# A nanobody against high-potential iron-sulfur protein

The starting design is a nanobody that lies against high-potential iron-sulfur protein, touching it with both its framework and its CDR loops. Every structure and binding effect described here is a computational prediction, not a measurement.

Target sequence: MNNSRRTFLITSIGVASTIALSSRQAFADAPKVAESDPTAQALGYKEDATKVDKAKYPKYAAGQDCGNCSFYQGKPTDAYAPCPMFAGKQVASKGWCSAYNKKG

Starting nanobody: EVQLVESGGGVVQPGGSLRLSCAASGFTSNSYYDYWYRQAAGIERELIASISDDGTTVYVDSVKGRFTISRDNSENTMYLQMNSLRAEDTGLYYCARARLPTDPGVRATMYWGQGTLVTVSS

The predicted pose of the binder on its target:
Amino acid sequence: MNNSRRTFLITSIGVASTIALSSRQAFADAPKVAESDPTAQALGYKEDATKVDKAKYPKYAAGQDCGNCSFYQGKPTDAYAPCPMFAGKQVASKGWCSAYNKKG
Amino acid sequence: EVQLVESGGGVVQPGGSLRLSCAASGFTSNSYYDYWYRQAAGIERELIASISDDGTTVYVDSVKGRFTISRDNSENTMYLQMNSLRAEDTGLYYCARARLPTDPGVRATMYWGQGTLVTVSS
């Protein structure tokens, strides 16, 4: 049963709802991580990796960002994608947090 | 086969202590990040503590100085010592483990336990 469809997609284009068959828009619907979120502060998350406090997070190195992190659930060319560290909220591809692990 | 099982939850008075345990089984690698999350009613699951593969610990401000995460690799068990408990600490506590793969292109996998309930009330 396909009863979990987003009504928003259907209401925005009544007849053309089928035209909006792009991905289930899970990424577009998930909230973005705010740097003020308690988890973001605990992990040192920044939307812009170049703003990371290197004195506090000495493991940070230039070139590391969510776009090349093994937890990132999107393509590097996506601006945002879900991250399981943040319960599926979206992180910026150019962001960073202390859970960073290089995608092999 | 991969499994995380929490224990140690219960009812405790404000100011009391609990120690949560998380037994891991089925893991064959030694590169893990371990976490405790909590979920109060009506709130999203939130990270409260983590311990990296090298033993570095991180805590959210609301639990610093009161909670301690630790890990015993010889027993495949991680712990959360919770002291000076408050009513706002009530919730379901989940352990989680991230498997960090070495293979190219393979994403890290997050495994979750089923949760153990902590209730802080008089």
């Amino acid at each position: 049963m396909n009863n979990s469809r987003r009504t928003f997609l259907i209401t925005s284009i009544g007849v053309a709802s089928t035209i909006a068959l792009s991905s289930r828009q899970a990424f577009a619907d998930a909230p973005k991580v705010a740097e003020s979120d308690p988890t973001a502060q605990a992990l040192g998350y920044k939307e812009d990796a170049t703003k990371v406090d290197k004195a506090k997070y000495p493991k940070y190195a230039a070139g590391q960002d969510c776009g090349n992190c093994s937890f990132y659930q999107g393509k590097p060319t996506d601006a945002y994608a879900p991250c399981p560290m943040f319960a599926g909220k979206q992180v910026a591809s150019k962001g960073w947090c202390s859970a960073y692990n290089k995608k092999g | 086969e991969v499994q995380l099982v929490e224990s140690g939850g219960g009812v405790v008075q404000p100011g009391g202590s609990l120690r949560l345990s998380c037994a891991a089984s089925g893991f064959t690698s030694n590169s893990y990040y371990d976490y405790w999350y909590r979920q109060a009613a009506g709130i999203e699951r939130e990270l409260i503590a983590s311990i990296s593969d090298d033993g570095t610990t991180v805590y959210v401000d609301s639990v610093k100085g009161r909670f301690t995460i630790s890990r015993d690799n010889s027993e495949n068990t991680m712990y959360l010592q919770m002291n000076s408990l408050r009513a706002e600490d009530t919730g379901l506590y989940y352990c989680a483990r991230a498997r960090l793969p070495t293979d190219p292109g393979v994403r890290a996998t997050m495994y979750w336990g089923q949760g153990t309930l902590v209730t802080v009330s008089s």

Numbering is sequential along each chain and follows no antibody scheme. Binder L47, V58 and V60 cover the target's helical residues P38, T39, A42 and L43. Binder Y35, Y37 and M110 gather around target P84 and M85, while binder E44 forms a salt bridge with target K89. In CDR3, A98, L100 and A108 rest against target F71, and A108 shares a backbone hydrogen bond with target S70.

Each trial mutates the binder and is compared with the baseline, the best design up to that point.

## CDR2 and the edge of CDR3

Trial 1 combines S52E and D103R, and the pair is expected to enhance affinity greatly. Neither original residue has a stable contact. Now E52, in CDR2, grazes target K59 and S98, and R103, in CDR3, grazes the target's last residue, G104. The binder shifts, bringing its P101 against target S70. Better charge matching is plausible, but neither mutation can be credited alone. Both enter the baseline.

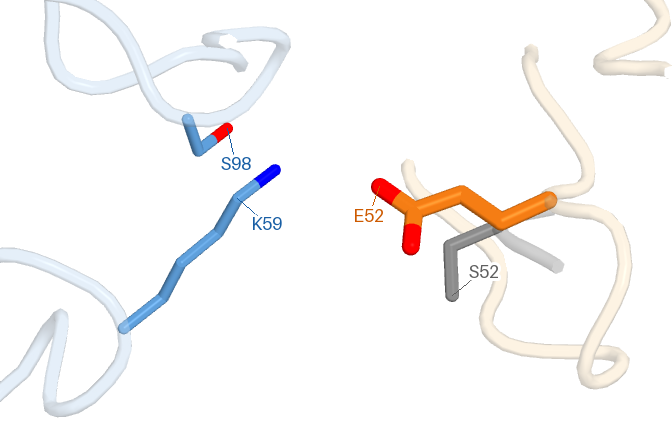
S52E beside target K59 and S98, with the old side chain gray, the new one orange and target residues blue. Dashes in these pictures mark polar contacts in a single prediction; the text counts only contacts that most of the models share.

Trial 2, E52D, is expected to reduce affinity. Aspartate keeps the charge but is one methylene shorter, and the light contacts with target K59 and S98 disappear. Binder R107 also loses a hydrogen bond to the backbone of target G74. Reach appears to matter here, and E52 stays.

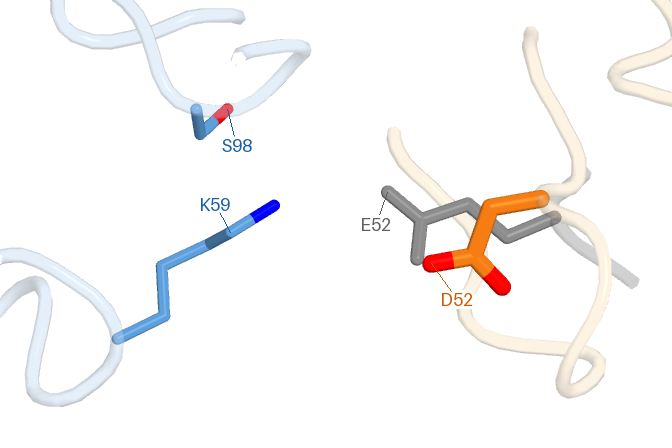
E52D with target K59 and S98.

In trial 3, V106H and R107S together are expected to enhance affinity. H106 brushes target K103 and G104, where valine brushes S70 and G104. Serine gives up the arginine's packing against target Q73 and its bond to G74, but also removes a positive charge near target K103. Relief of that repulsion may outweigh the losses, though histidine could contribute too. Both mutations are carried forward.

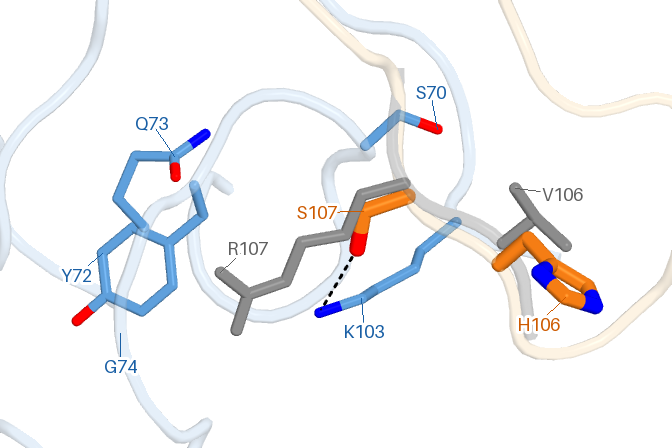
R107S and V106H with target S70, Y72, Q73, G74 and K103.

## CDR1 and the CDR3 tip

Y33N, in trial 4, is expected to enhance affinity. This CDR1 position trades a hydrogen bond to target N101 for a faint contact with F71. Elsewhere, binder L47, V60 and P101 gain packing against target M85, T39 and S70, respectively, while binder E52 loses a salt bridge to target K59 and binder L100 eases off target N101. The smaller residue may let the whole face settle better. N33 joins the baseline.

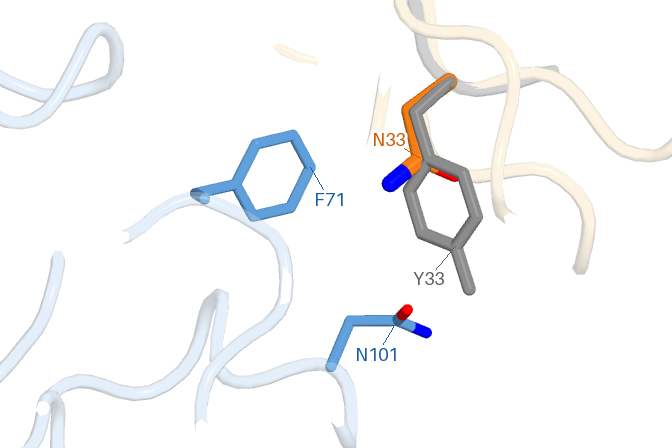
Y33N with target F71 and N101.

Trial 5 pairs P101Y with R103Q and is expected to reduce affinity. Proline sits against target S70 and G104, whereas tyrosine finds no lasting partner. Glutamine skims target G104 just as arginine does. Losing the proline's compact, rigid ring is therefore the likelier cause, and neither mutation is kept.

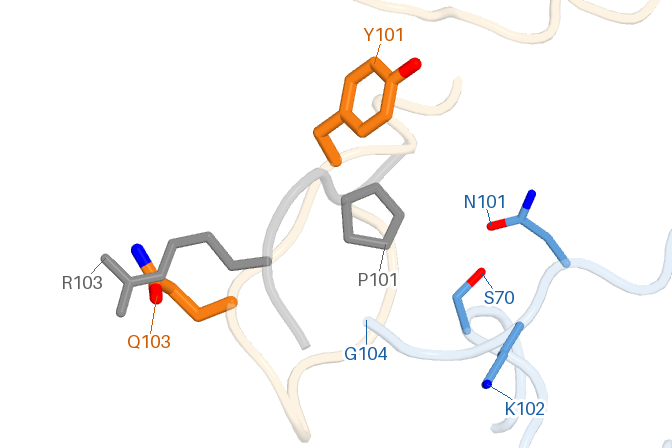
P101Y and R103Q with target S70, N101, K102 and G104.

For trial 6, R103S with A108D, a large reduction in affinity is expected. The variant cannot be placed reliably, so its contacts are unknown. In the baseline, A108 fits against target S70 and F71, a spot that probably suits a larger, charged side chain poorly. The pair is dropped.

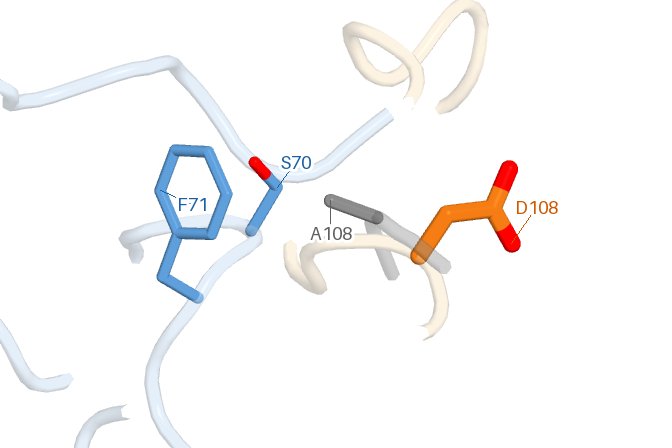
A108D, with the variant overlaid on the baseline pose, beside target S70 and F71.

Trial 7 tests R103Y alone, which is expected to leave affinity about the same. Both side chains only graze target G104, so a positive charge seems unnecessary here. The baseline retains R103.

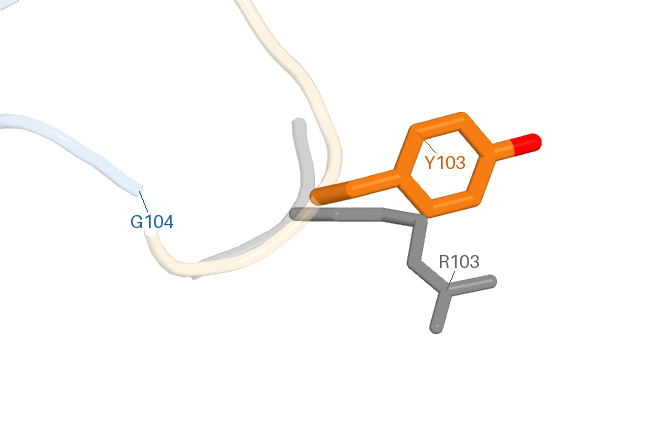
R103Y beside target G104.

With P104R in trial 8, little change in affinity is expected. Arginine lies more fully against target G104 than proline does, but the added contact brings no evident benefit. Binder P104 stays.

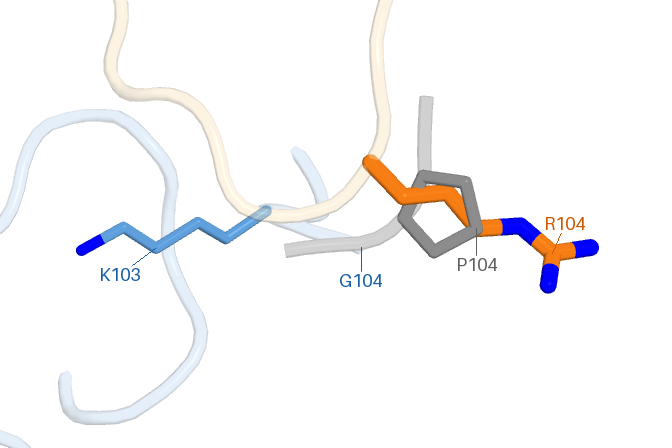
Binder mutation P104R with target K103 and G104.

Trial 9 introduces Y35D and L100F, which are expected to reduce affinity sharply. No dependable pose emerges. Aspartate removes the aromatic ring that covers target M85, while phenylalanine adds bulk where leucine lightly meets target F71 and N101. Either could be responsible, and neither is kept.

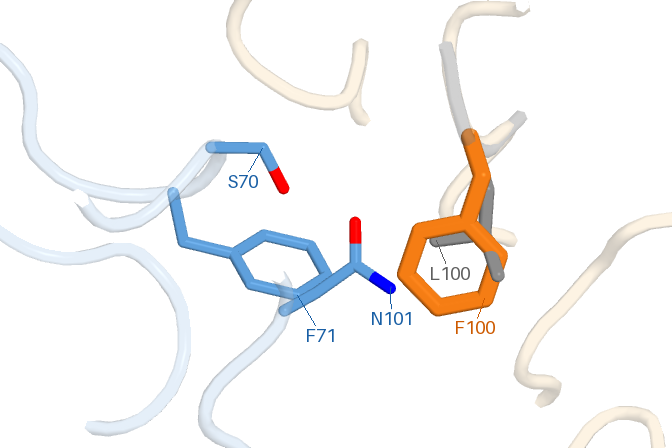
L100F, with the variant overlaid on the baseline pose, beside target S70, F71 and N101.

Y35W and M110D, in trial 10, are also expected to reduce affinity greatly. Again the binder's placement is uncertain. Baseline M110 lies across target F71, P84 and M85, and burying a carboxylate on that nonpolar patch would probably be costly. Tryptophan might also crowd target M85. The baseline stands.

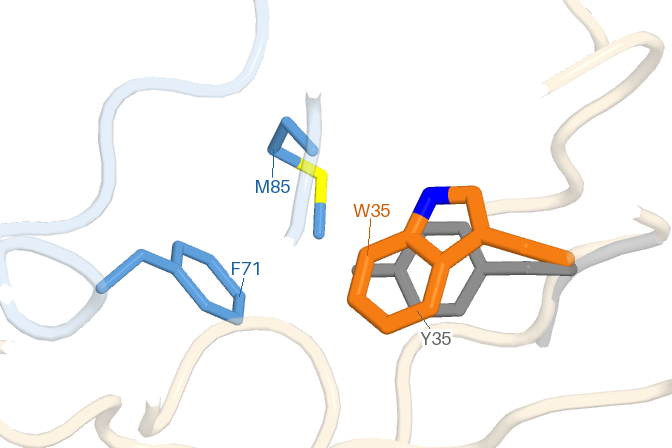
Y35W, with the variant overlaid on the baseline pose, beside target F71 and M85.

Trial 11, P104S, is expected to leave affinity essentially unchanged. Serine touches target G104 as faintly as proline does, suggesting that the ring is dispensable at this point in the loop. The mutation is not adopted.

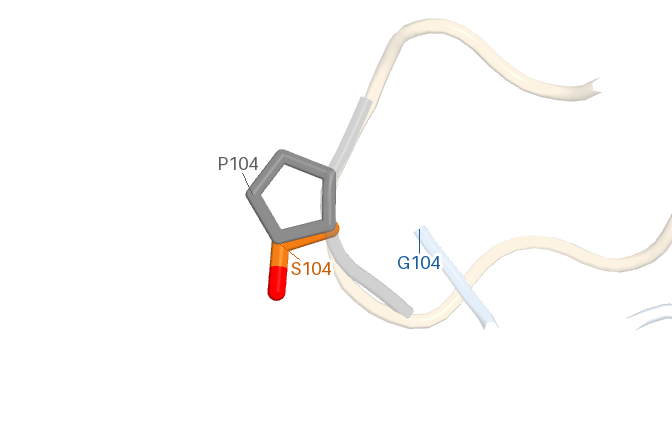
Binder mutation P104S beside target G104.

## CDR3 along target S70 to G74

Trial 12 combines L100V and S107Y, and a steep reduction in affinity is expected. Valine packs against target F71 and N101, and tyrosine hydrogen-bonds to the backbone of target G74, both replacing marginal contacts. Binder L47 does lose its packing with target M85, but the contacts do not readily explain so large a decline. Both mutations are set aside.

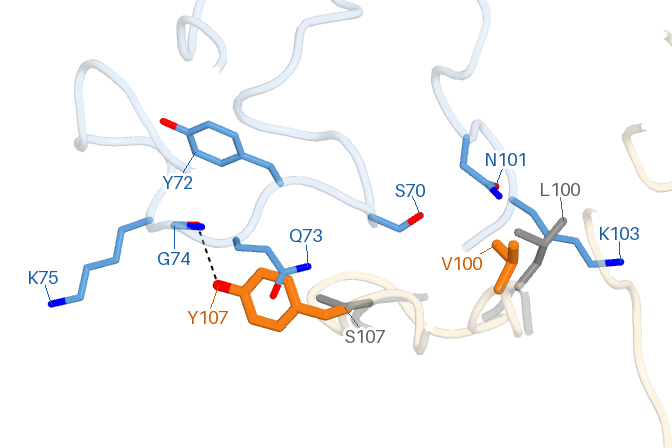
S107Y and L100V with target S70, Y72, Q73, G74, K75, N101 and K103.

At the same positions, L100N and S107K in trial 13 are expected to reduce affinity greatly. Asparagine hydrogen-bonds to target N101 and lysine to the backbone of target Y72, yet the binder shifts and its V60 comes off target T39. A polar group beside target F71, or renewed positive charge near target K103, may cost more than the bonds return. L100 and S107 remain.

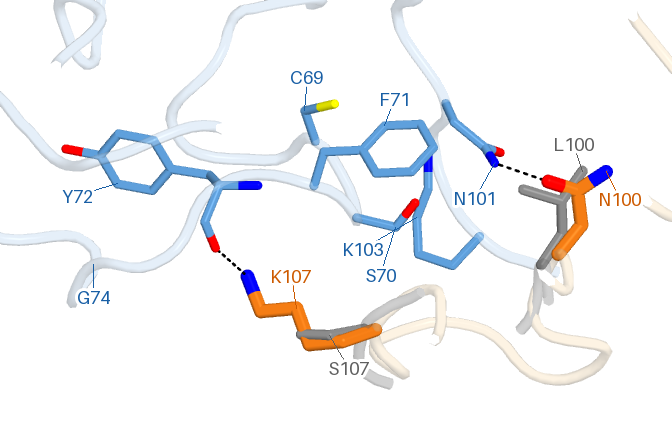
S107K and L100N with target C69, S70, F71, Y72, G74, N101 and K103.

Trial 14 makes H106G and A108G, which are expected to reduce affinity severely. Position 106 loses the backbone hydrogen bond it makes to target G104 in the baseline. Position 108 keeps its bond to target S70 but no longer packs against S70 and F71. Two glycines probably loosen the loop as well. Gains elsewhere, including a salt bridge from binder E52 to target K59, do not compensate, and the pair is dropped.

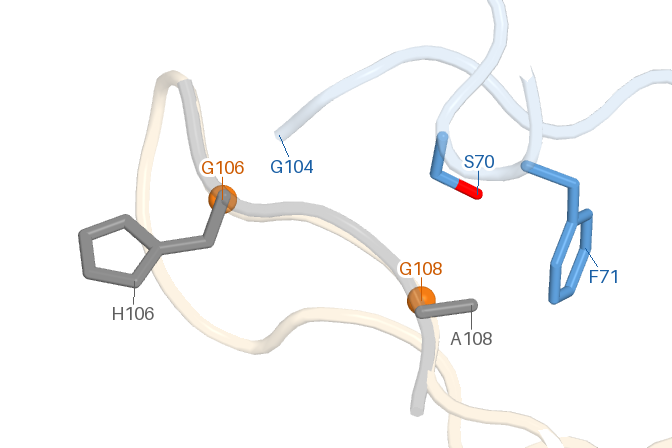
A108G and H106G with target S70, F71 and G104.

On its own, A108Q in trial 15 is expected to reduce affinity greatly. The binder takes a different pose, with glutamine against target P82, and the alanine's backbone bond and packing at target S70 and F71 are gone. This isolates position 108 and suggests that the original site has room only for a small side chain. A108 stays.

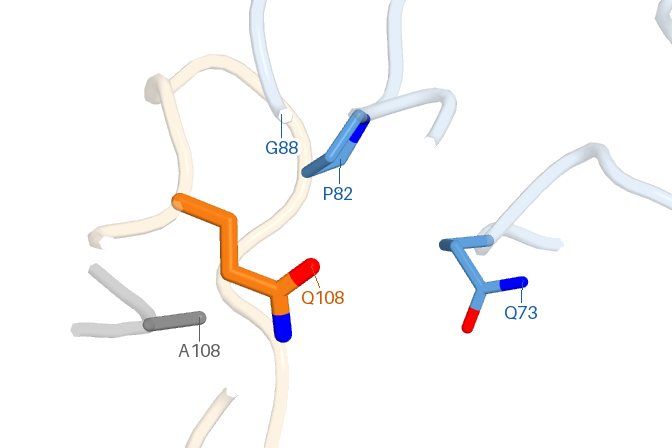
A108Q, with the baseline binder overlaid on the new pose, beside target Q73, P82 and G88.

## The rim of the interface

In trial 16, P104E is expected to have little effect on affinity. Glutamate rests against target G104, while binder L47 and V60 lose packing with target M85 and T39. Proline, arginine, serine and glutamate all fare alike, so this binder position appears indifferent to charge. The baseline is unchanged.

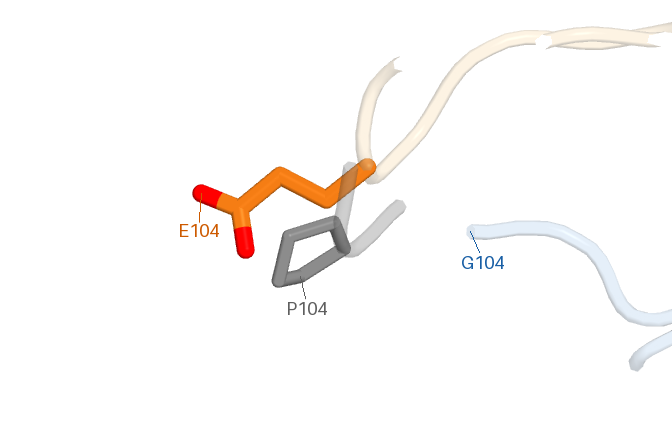
Binder mutation P104E beside target G104.

Trial 17 makes S107T, and expected affinity holds about level. Threonine keeps serine's light contacts with target S70 and K103 and also brushes Y72. Either small, neutral side chain seems acceptable, and serine is retained.

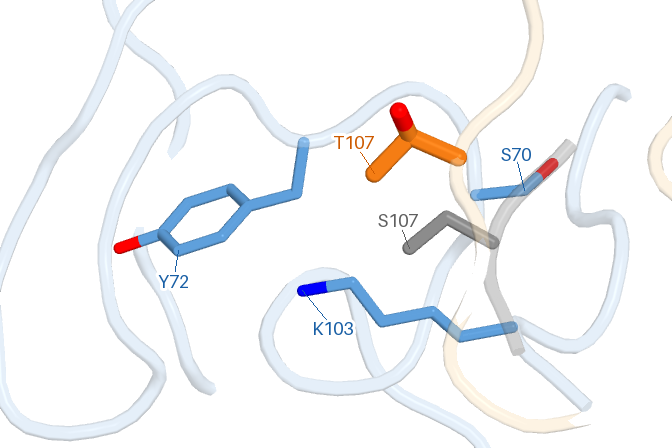
S107T with target S70, Y72 and K103.

E52Y, in trial 18, is expected to reduce affinity sharply. Tyrosine still skims target S98 and A99 but exchanges K59 for L43. Binder L47, V58 and V60 lose packing with target M85, L43 and T39, respectively. The bulky, uncharged ring may both forfeit attraction to the lysine and unsettle the neighbouring surface. E52 stays.

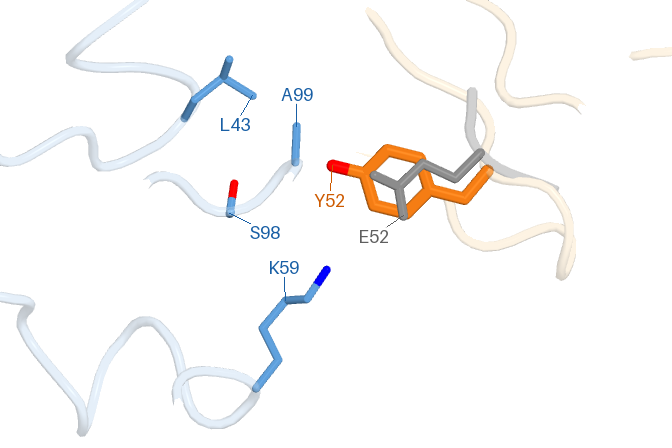
E52Y with target L43, K59, S98 and A99.

## The whole interface

The best design is the baseline set in trial 4, carrying Y33N, S52E, D103R, V106H and R107S. Together these are expected to enhance affinity greatly over the start, and the interface is predicted with confidence.

Final nanobody: EVQLVESGGGVVQPGGSLRLSCAASGFTSNSYNDYWYRQAAGIERELIASIEDDGTTVYVDSVKGRFTISRDNSENTMYLQMNSLRAEDTGLYYCARARLPTRPGHSATMYWGQGTLVTVSS

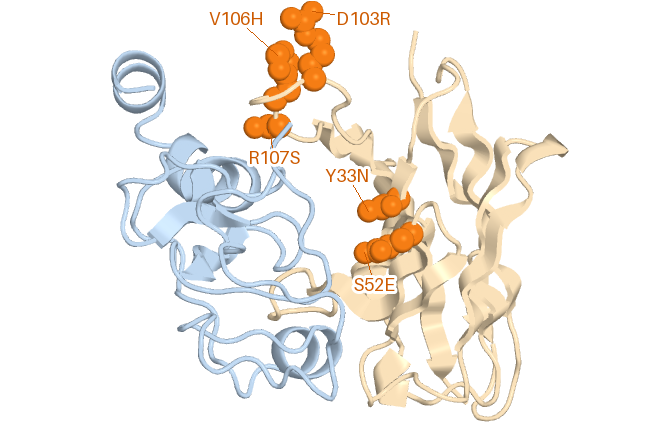
The final complex, with the target pale blue, the binder pale orange and side chains that differ from the start as orange spheres.

The predictions favor a binder that covers target F71, P84 and M85 with nonpolar and aromatic side chains, here Y35, Y37, A98 and M110, while its L47, V58 and V60 cover the helical patch. In CDR3 they favor alanine at 108, which packs closely while its backbone bonds to target S70. P101, L100 and H106 also look worth keeping, though that evidence comes from paired mutations.

Around this core, the predictions favor asparagine over tyrosine at binder position 33, glutamate at 52, and a small, neutral residue at 107. Binder position 104 tolerates varied chemistry, and 103 accepts tyrosine as readily as arginine. The changes to avoid are bulk at 108 and a shorter or aromatic side chain at 52, and probably also acidic residues facing the nonpolar patch, large residues at 107 and paired glycines at 106 and 108.